The target is an acyl-CoA thioester hydrolase from Haloechinothrix.

Target sequence: MPHQYPIQLRRADMDAYGHVNNVVYLSYIDEARQDMLASATGGGDLGENVVVAKHAISYLSPLVYRPERVRVDTVVRHVGDSSFTLAHEVRDEDTSYCRVESVLVAFDAVAGVSRHITDAERSALAGLT

Starting minibinder: MDDDRVLFYAIVLEITLRGVRIRIPVARSKDRGPFGYPPNFFDELKEFLEKVGRSDLLPILLNSPESPEEFADRLIRKLYDR

Modelled complex:
């Protein structure tokens, strides 16, 4: 079961054409990722000591304003030594609007470099595949 | 199927250095293929690297005959020392 995070659309999210602005999808993704990592790690370092490095984004269908929520579904695609890949999908029951694959790097903010993902973090991420 | 057809594809770098974050589009295409760098990409990257004191990286990275996505991946490695 993917992690699911509800999104309430705002009129301010829309561009001049009445569709969710392309950049705003990344904000939905940021919220969902922070929620997923917080619940998976129980307050571990991945919630606070990770940086996004890259997004690969597929825009599938325009999303127009409506009061009904959409959601971000998230799964872990890959876990490397110091990085992991999340697959996100912004959708409702019928339609996928946007898919994002994000590369995250586990980071040591004090040393200013990447760090290895710990065994505890790896186990937490494995439960989300 | 038409519902799952990709309208367009984008690669975005997100770089954080010394507390400063930038999101820079690196590639965009209708069909998931690269079509080259967006306009002003290198100007924006240069300005950011100068702002955070890493203009030393730009000449080395620009001499590579790689795809925009491969360039982005290599820049990430240089920034994070991995």
């Amino acid at each position: 079961m993917p992690h699911q995070y509800p999104i309430q659309l705002r009129r301010a999210d829309m561009d001049a054409y009445g569709h969710v602005n392309n950049v705003v999808y990344l904000s939905y993704i940021d919220e969902a990722r922070q929620d997923m990592l917080a619940s998976a790690t129980g307050g571990g370092d991945l919630g606070e000591n990770v940086v996004v490095a890259k997004h690969a984004i597929s825009y599938l269908s325009p999303l127009v304003y409506r009061p009904e929520r959409v959601r971000v579904d998230t799964v872990v695609r890959h876990v490397g030594d110091s990085s992991f890949t999340l697959a996100h999908e912004v959708r409702d029951e019928d339609t996928s609007y946007c898919r994002v694959e994000s590369v995250l790097v586990a980071f040591d903010a004090v040393a200013g470099v990447s760090r290895h993902i710990t065994d505890a973090e790896r186990s937490a991420l494995a439960g989300l595949t | 199927m038409d519902d799952d057809r990709v309208l367009f594809y984008a690669i975005v770098l997100e770089i954080t250095l010394r507390g400063v974050r930038i999101r820079i589009p690196v590639a965009r295409s209708k069909d998931r293929g690269p079509f080259g760098y967006p306009p002003n990409f290198f100007d924006e990257l240069k300005e950011f690297l100068e702002k955070v004191g890493r203009s030393d990286l730009l000449p080395i990275l620009l001499n590579s005959p790689e795809s925009p996505e491969e360039f982005a991946d290599r820049l990430i490695r240089k920034l994070y020392d991995r």

All structures and binding outcomes here are computer predictions, not measurements.

The first design changes the binder's E to M at position 69, and computed binding goes down sharply. E69, on the binder's third helix, forms a salt bridge with target K54. Methionine cannot supply that charge, which may be why the model no longer places the binder reliably.

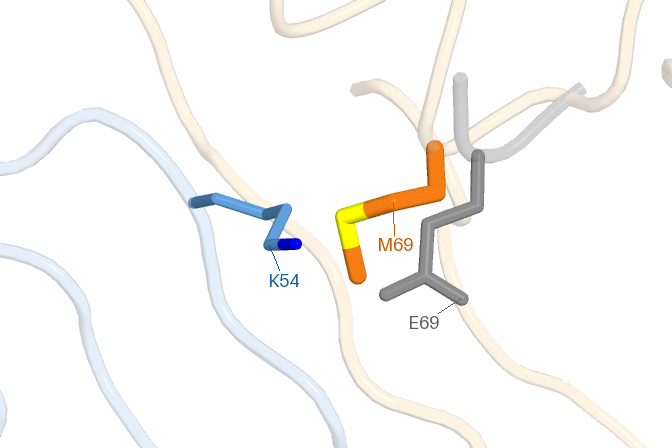
E to M at position 69, overlaid on the earlier pose, with the old side chain in gray, the new one in orange and target K54 in blue. Only one of the repeated predictions is pictured each time, with dashes for its possible hydrogen bonds; only those that persist from model to model count as bonds in the text.

E to I at position 14 gives a large predicted loss. E14, on the binder's first strand, rests against target V52 and makes a backbone hydrogen bond with A53. Isoleucine could in principle keep that bond, yet no dependable pose emerges, suggesting that the side chain matters too.

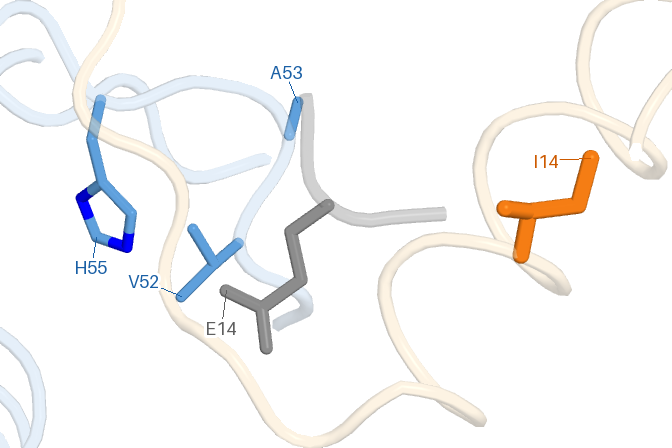
E to I at position 14, overlaid on the earlier pose near target V52, A53 and H55.

With R to I at position 82, the binder is predicted to bind better. The C-terminal arginine has no lasting contact, whereas isoleucine nestles against target S82, S83 and V105. Binder L17, I76 and Y80 gain packing with target F107, V103 and A53 respectively, while binder Y9 leaves target A56. A nonpolar end plausibly helps seat the binder on this largely hydrophobic patch. This becomes the working design.

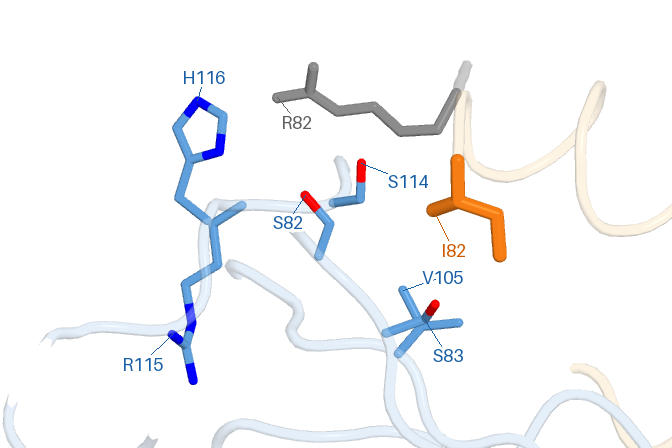
R to I at position 82, with target S82, S83, V105 and S114.

A to Q at position 72 underperforms in silico. The alanine only grazes target K54, and glutamine hydrogen-bonds to it. Although binder R23 also gains a salt bridge to target D30, binder E14 loses a hydrogen bond to target H55, and the recently gained packing of L17 and I76 disappears. Accommodating the longer side chain may shift the interface.

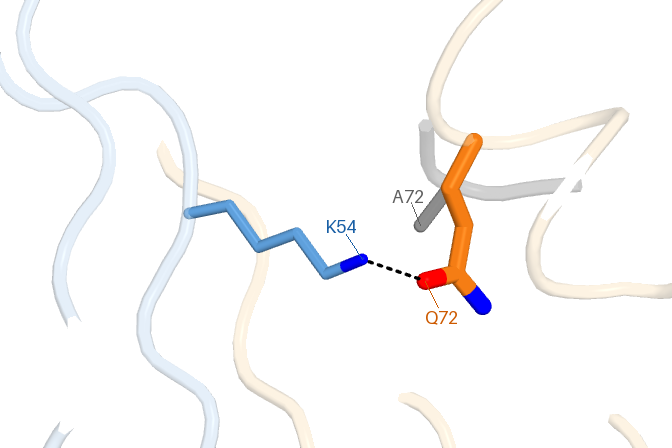
A to Q at position 72, beside target K54.

Changing F to Y at position 8 leaves computed binding about level. Either ring lies against target Y59, and the backbone hydrogen bond to that residue persists. The added hydroxyl appears to contribute little, and the working design keeps F8.

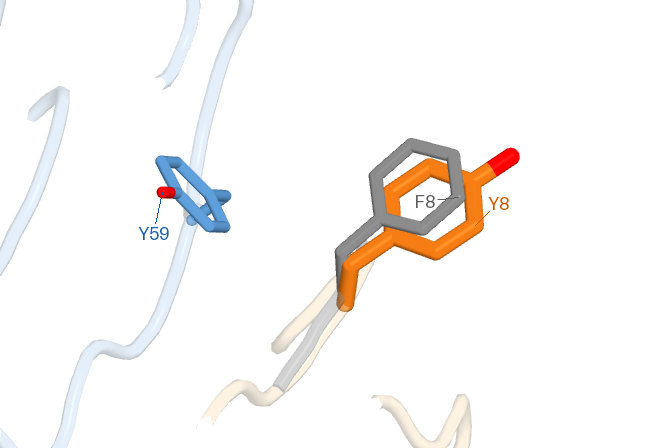
F to Y at position 8, beside target Y59.

A to R at position 72 is predicted to bind far worse. Where alanine lightly brushes target K54, arginine would bring bulk and a like charge. The binding pose becomes uncertain, so crowding and repulsion are only possible explanations.

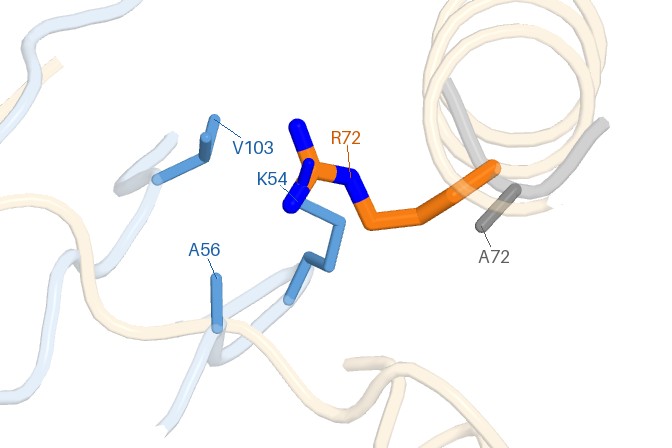
A to R at position 72, overlaid on the earlier pose near target K54, A56 and V103.

E to L at position 69 brings a steep predicted loss. Like methionine, leucine suits a helix but cannot replace the salt bridge to target K54, and again the model finds no convincing complex.

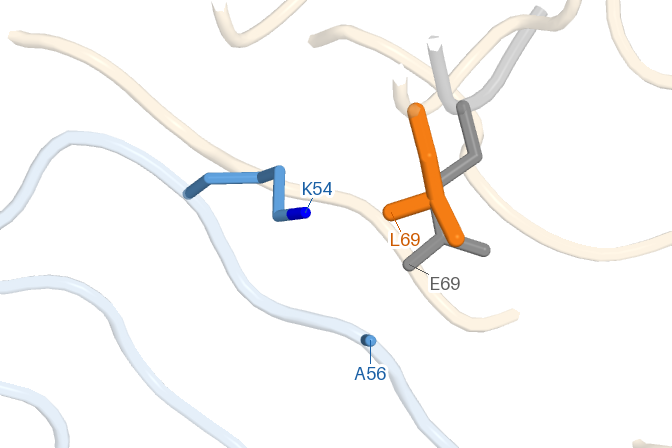
E to L at position 69, overlaid on the earlier pose near target K54 and A56.

D to S at position 2 makes essentially no predicted difference. Neither residue holds a contact with the target from this N-terminal loop, and the edit is not carried forward.

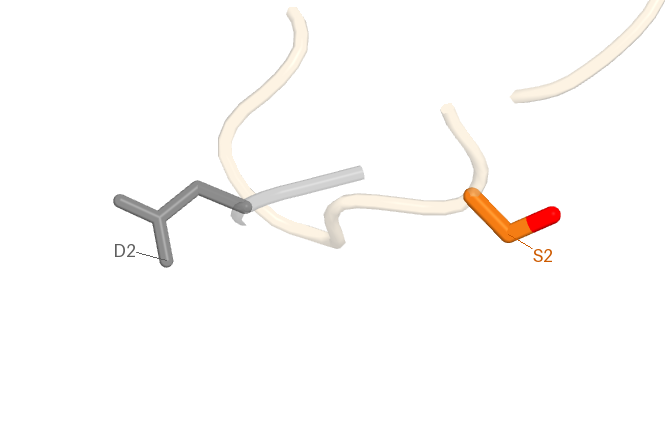
D to S at position 2, with the old binder overlaid on the new pose and no target residue near enough to draw.

After I to L at position 15, computed binding drops steeply. I15, on the first strand, only skims target V52 and A53, yet the leucine design cannot be placed with confidence. Such light contacts do not explain the loss; the β-branched isoleucine may support the strand or the binder's own core.

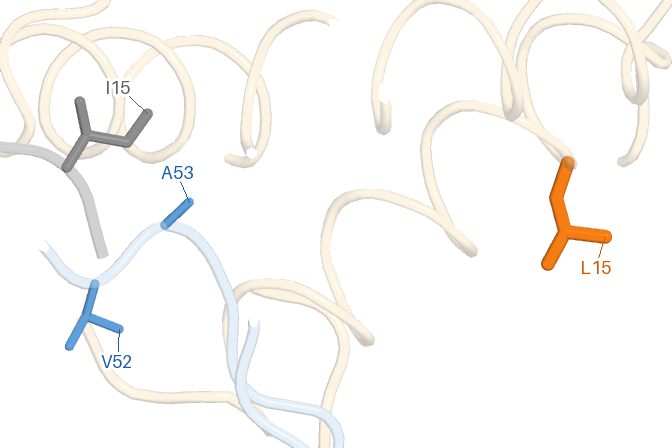
I to L at position 15, overlaid on the earlier pose near target V52 and A53.

The design with Y to H at position 80 underperforms badly in silico. From the third helix, tyrosine lies against target V51, A53, V105 and F107. Histidine retains only the V105 packing and a backbone hydrogen bond to target S114. Its smaller, more polar ring probably covers this hydrophobic patch poorly, and a new salt bridge from binder R23 to target D30 does not compensate.

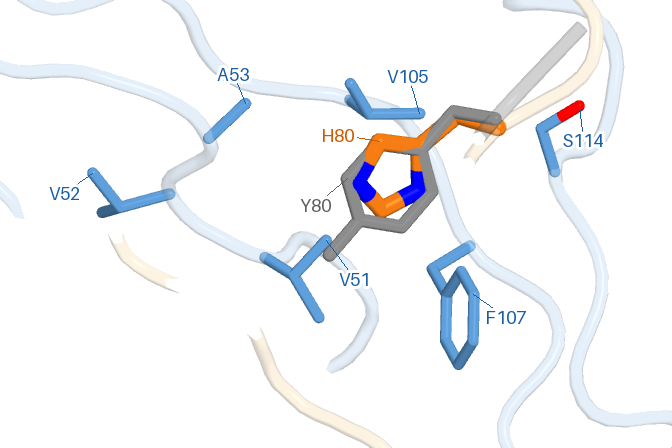
Y to H at position 80, with target V51, A53, V105, F107 and S114.

E to M at position 69, now made in the working design carrying I82, is again predicted to bind far worse. The charge partner for target K54 is removed, and no trustworthy pose remains. The added packing near the binder's C-terminus apparently cannot make up for it.

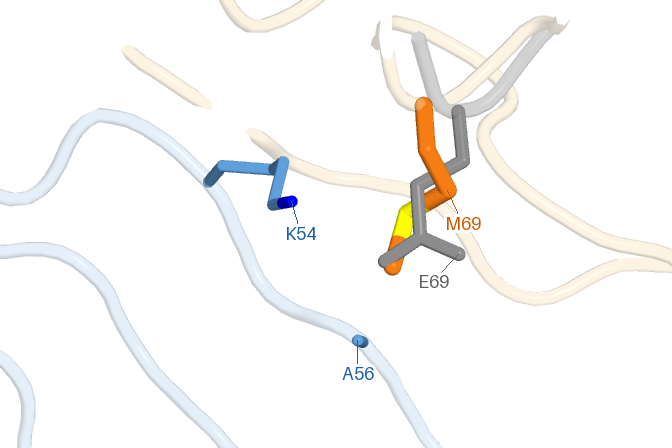
E to M at position 69, overlaid on the earlier pose near target K54 and A56.

E to Y at position 69 sends computed binding far down. The model cannot settle on a complex with tyrosine in place of the glutamate that pairs with target K54. Methionine, leucine and tyrosine differ in shape but are all neutral, which points to the missing negative charge.

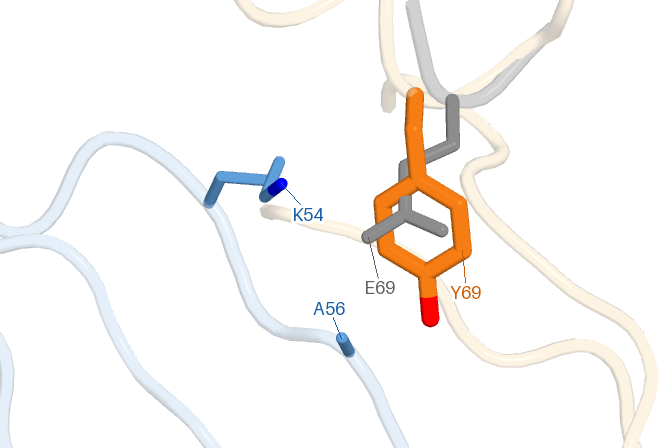
E to Y at position 69, overlaid on the earlier pose near target K54 and A56.

L to V at position 7 performs about the same in silico. Valine gives up leucine's packing against target L60 and S61 but keeps the backbone hydrogen bond to Y59. Strand pairing seems to matter more here than side-chain reach. The working design retains L7.

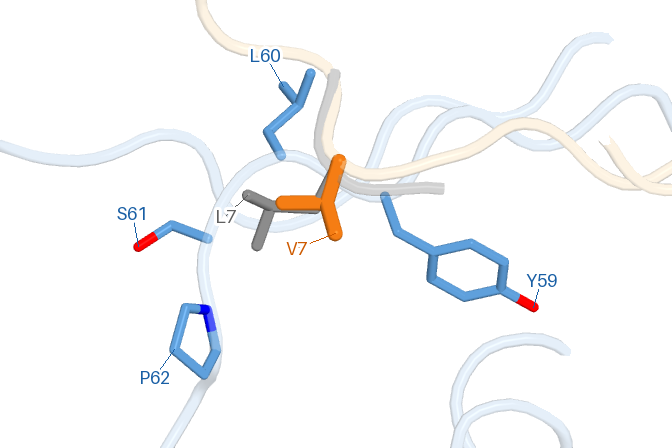
L to V at position 7, with target Y59, L60, S61 and P62.

For E to L at position 14, the predicted loss is large. In the working design, glutamate touches target V52, pairs with the A53 backbone and hydrogen-bonds to H55. Leucine, like isoleucine, leaves the binder without a reliable placement, suggesting that this site needs a polar side chain.

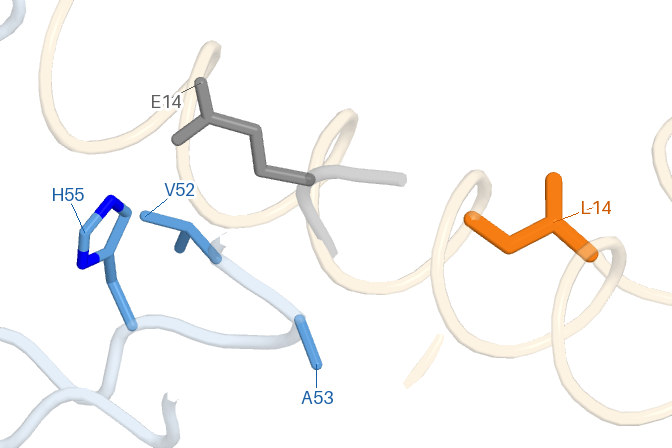
E to L at position 14, overlaid on the earlier pose near target V52, A53 and H55.

P to S at position 38 outperforms the working design in silico and is carried forward. Neither loop residue steadily touches the target. Elsewhere, binder R23 gains a salt bridge to target D30, binder I76 trades target V103 for K54, and binder Y80 loses target A53. That salt bridge also appears in designs that underperform, so the contacts offer no clear explanation. Replacing proline may let the loop relax.

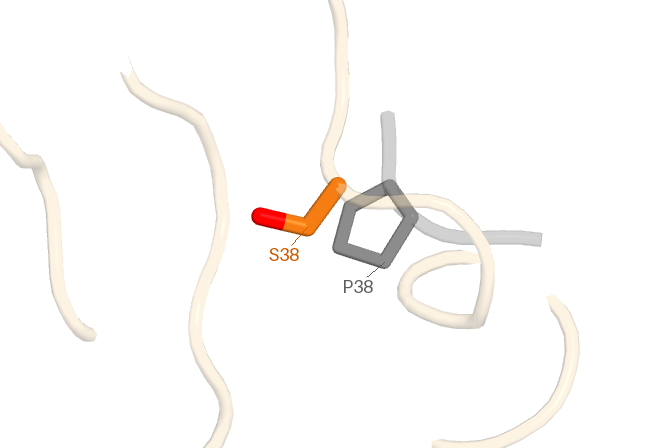
P to S at position 38, with no target residue near enough to draw.

Y to R at position 9 yields a predicted gain and joins the working design. Both side chains lean on target S58 from the first strand, so the contacts do not account for the difference. A flexible, charged residue may simply suit this polar spot better than an aromatic ring.

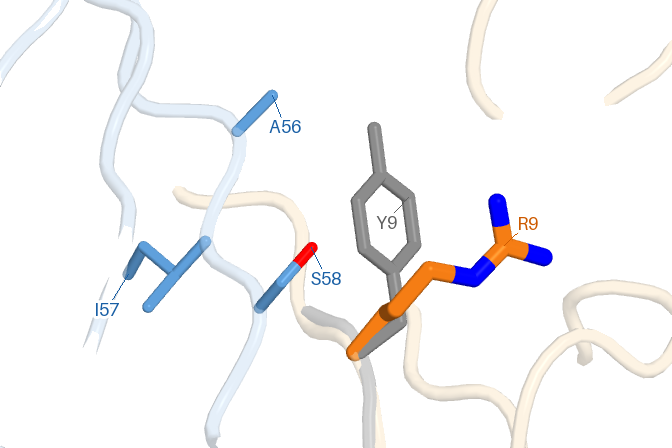
Y to R at position 9, with target A56, I57 and S58.

With E to K at position 14, computed binding goes down. Lysine keeps the packing against target V52 and the backbone bond to A53, and removes a like-charge approach to target D30. However, the hydrogen bond to target H55 is lost, binder L7 stops packing against target Y59, and binder E69 comes close to the similarly charged target E101. A long polar side chain seems enough to hold the pose, with glutamate perhaps preferred for its bond to H55.

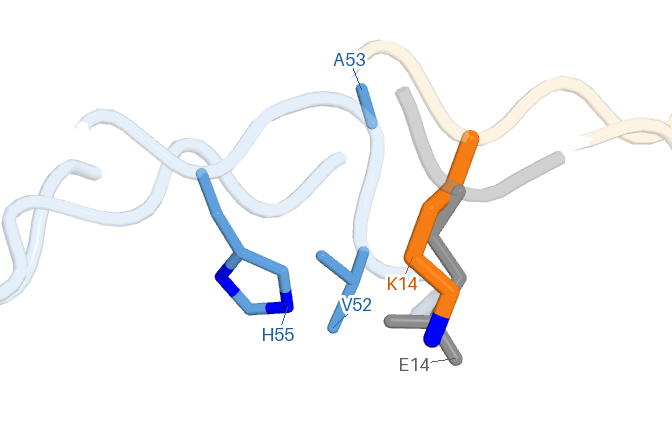
E to K at position 14, with target V52, A53 and H55.

A to D at position 72 is predicted to bind much worse. Aspartate might be expected to attract target K54, which alanine just reaches, but it makes no stable target contact, and binder E14 loses its hydrogen bond to target H55. Neutral, positive and negative replacements all underperform here, so alanine's small size or helix preference is probably what counts.

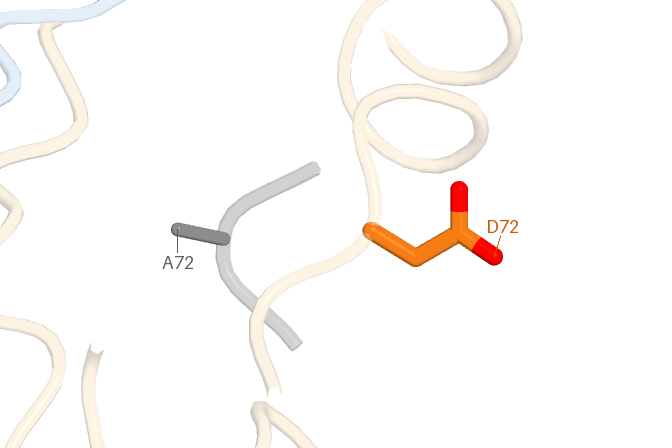
A to D at position 72, with the old binder overlaid on the new pose and no target residue near enough to draw.

The best design combines R to I at position 82, P to S at position 38 and Y to R at position 9. It is predicted to bind far better than the starting binder, and its interface is modelled with confidence.

Final sequence: MDDDRVLFRAIVLEITLRGVRIRIPVARSKDRGPFGYSPNFFDELKEFLEKVGRSDLLPILLNSPESPEEFADRLIRKLYDI

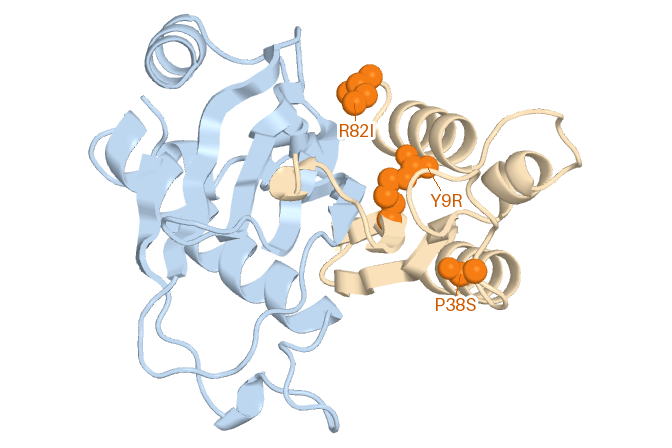
The final complex, with the target in pale blue, the binder in pale orange and the side chains that differ from the start as orange spheres.

Against this target, the predictions favor a binder strand whose positions 7, 8, 10, 12 and 14 pair with the target backbone along Y59, I57, H55 and A53. Conservative edits are tolerated at binder positions 7 and 8, while arginine is preferred at 9, glutamate at 14 and isoleucine at 15. They also favor acidic partners for target K54. Binder D73 makes that salt bridge in the final model, and although E69 no longer shows it there, every replacement tried at 69 gives a large predicted loss. On the second strand, binder R21 and R23 pair with target D30.

The target's hydrophobic patch of V51, A53, V105 and F107 is best served by nonpolar or large aromatic side chains, here binder I76, Y80 and I82. Away from the interface, serine is favored over proline at binder position 38. The binder edits to avoid, by these predictions, are neutral residues at 69, aliphatic residues or lysine at 14, leucine at 15, histidine at 80 and side chains larger than alanine at 72.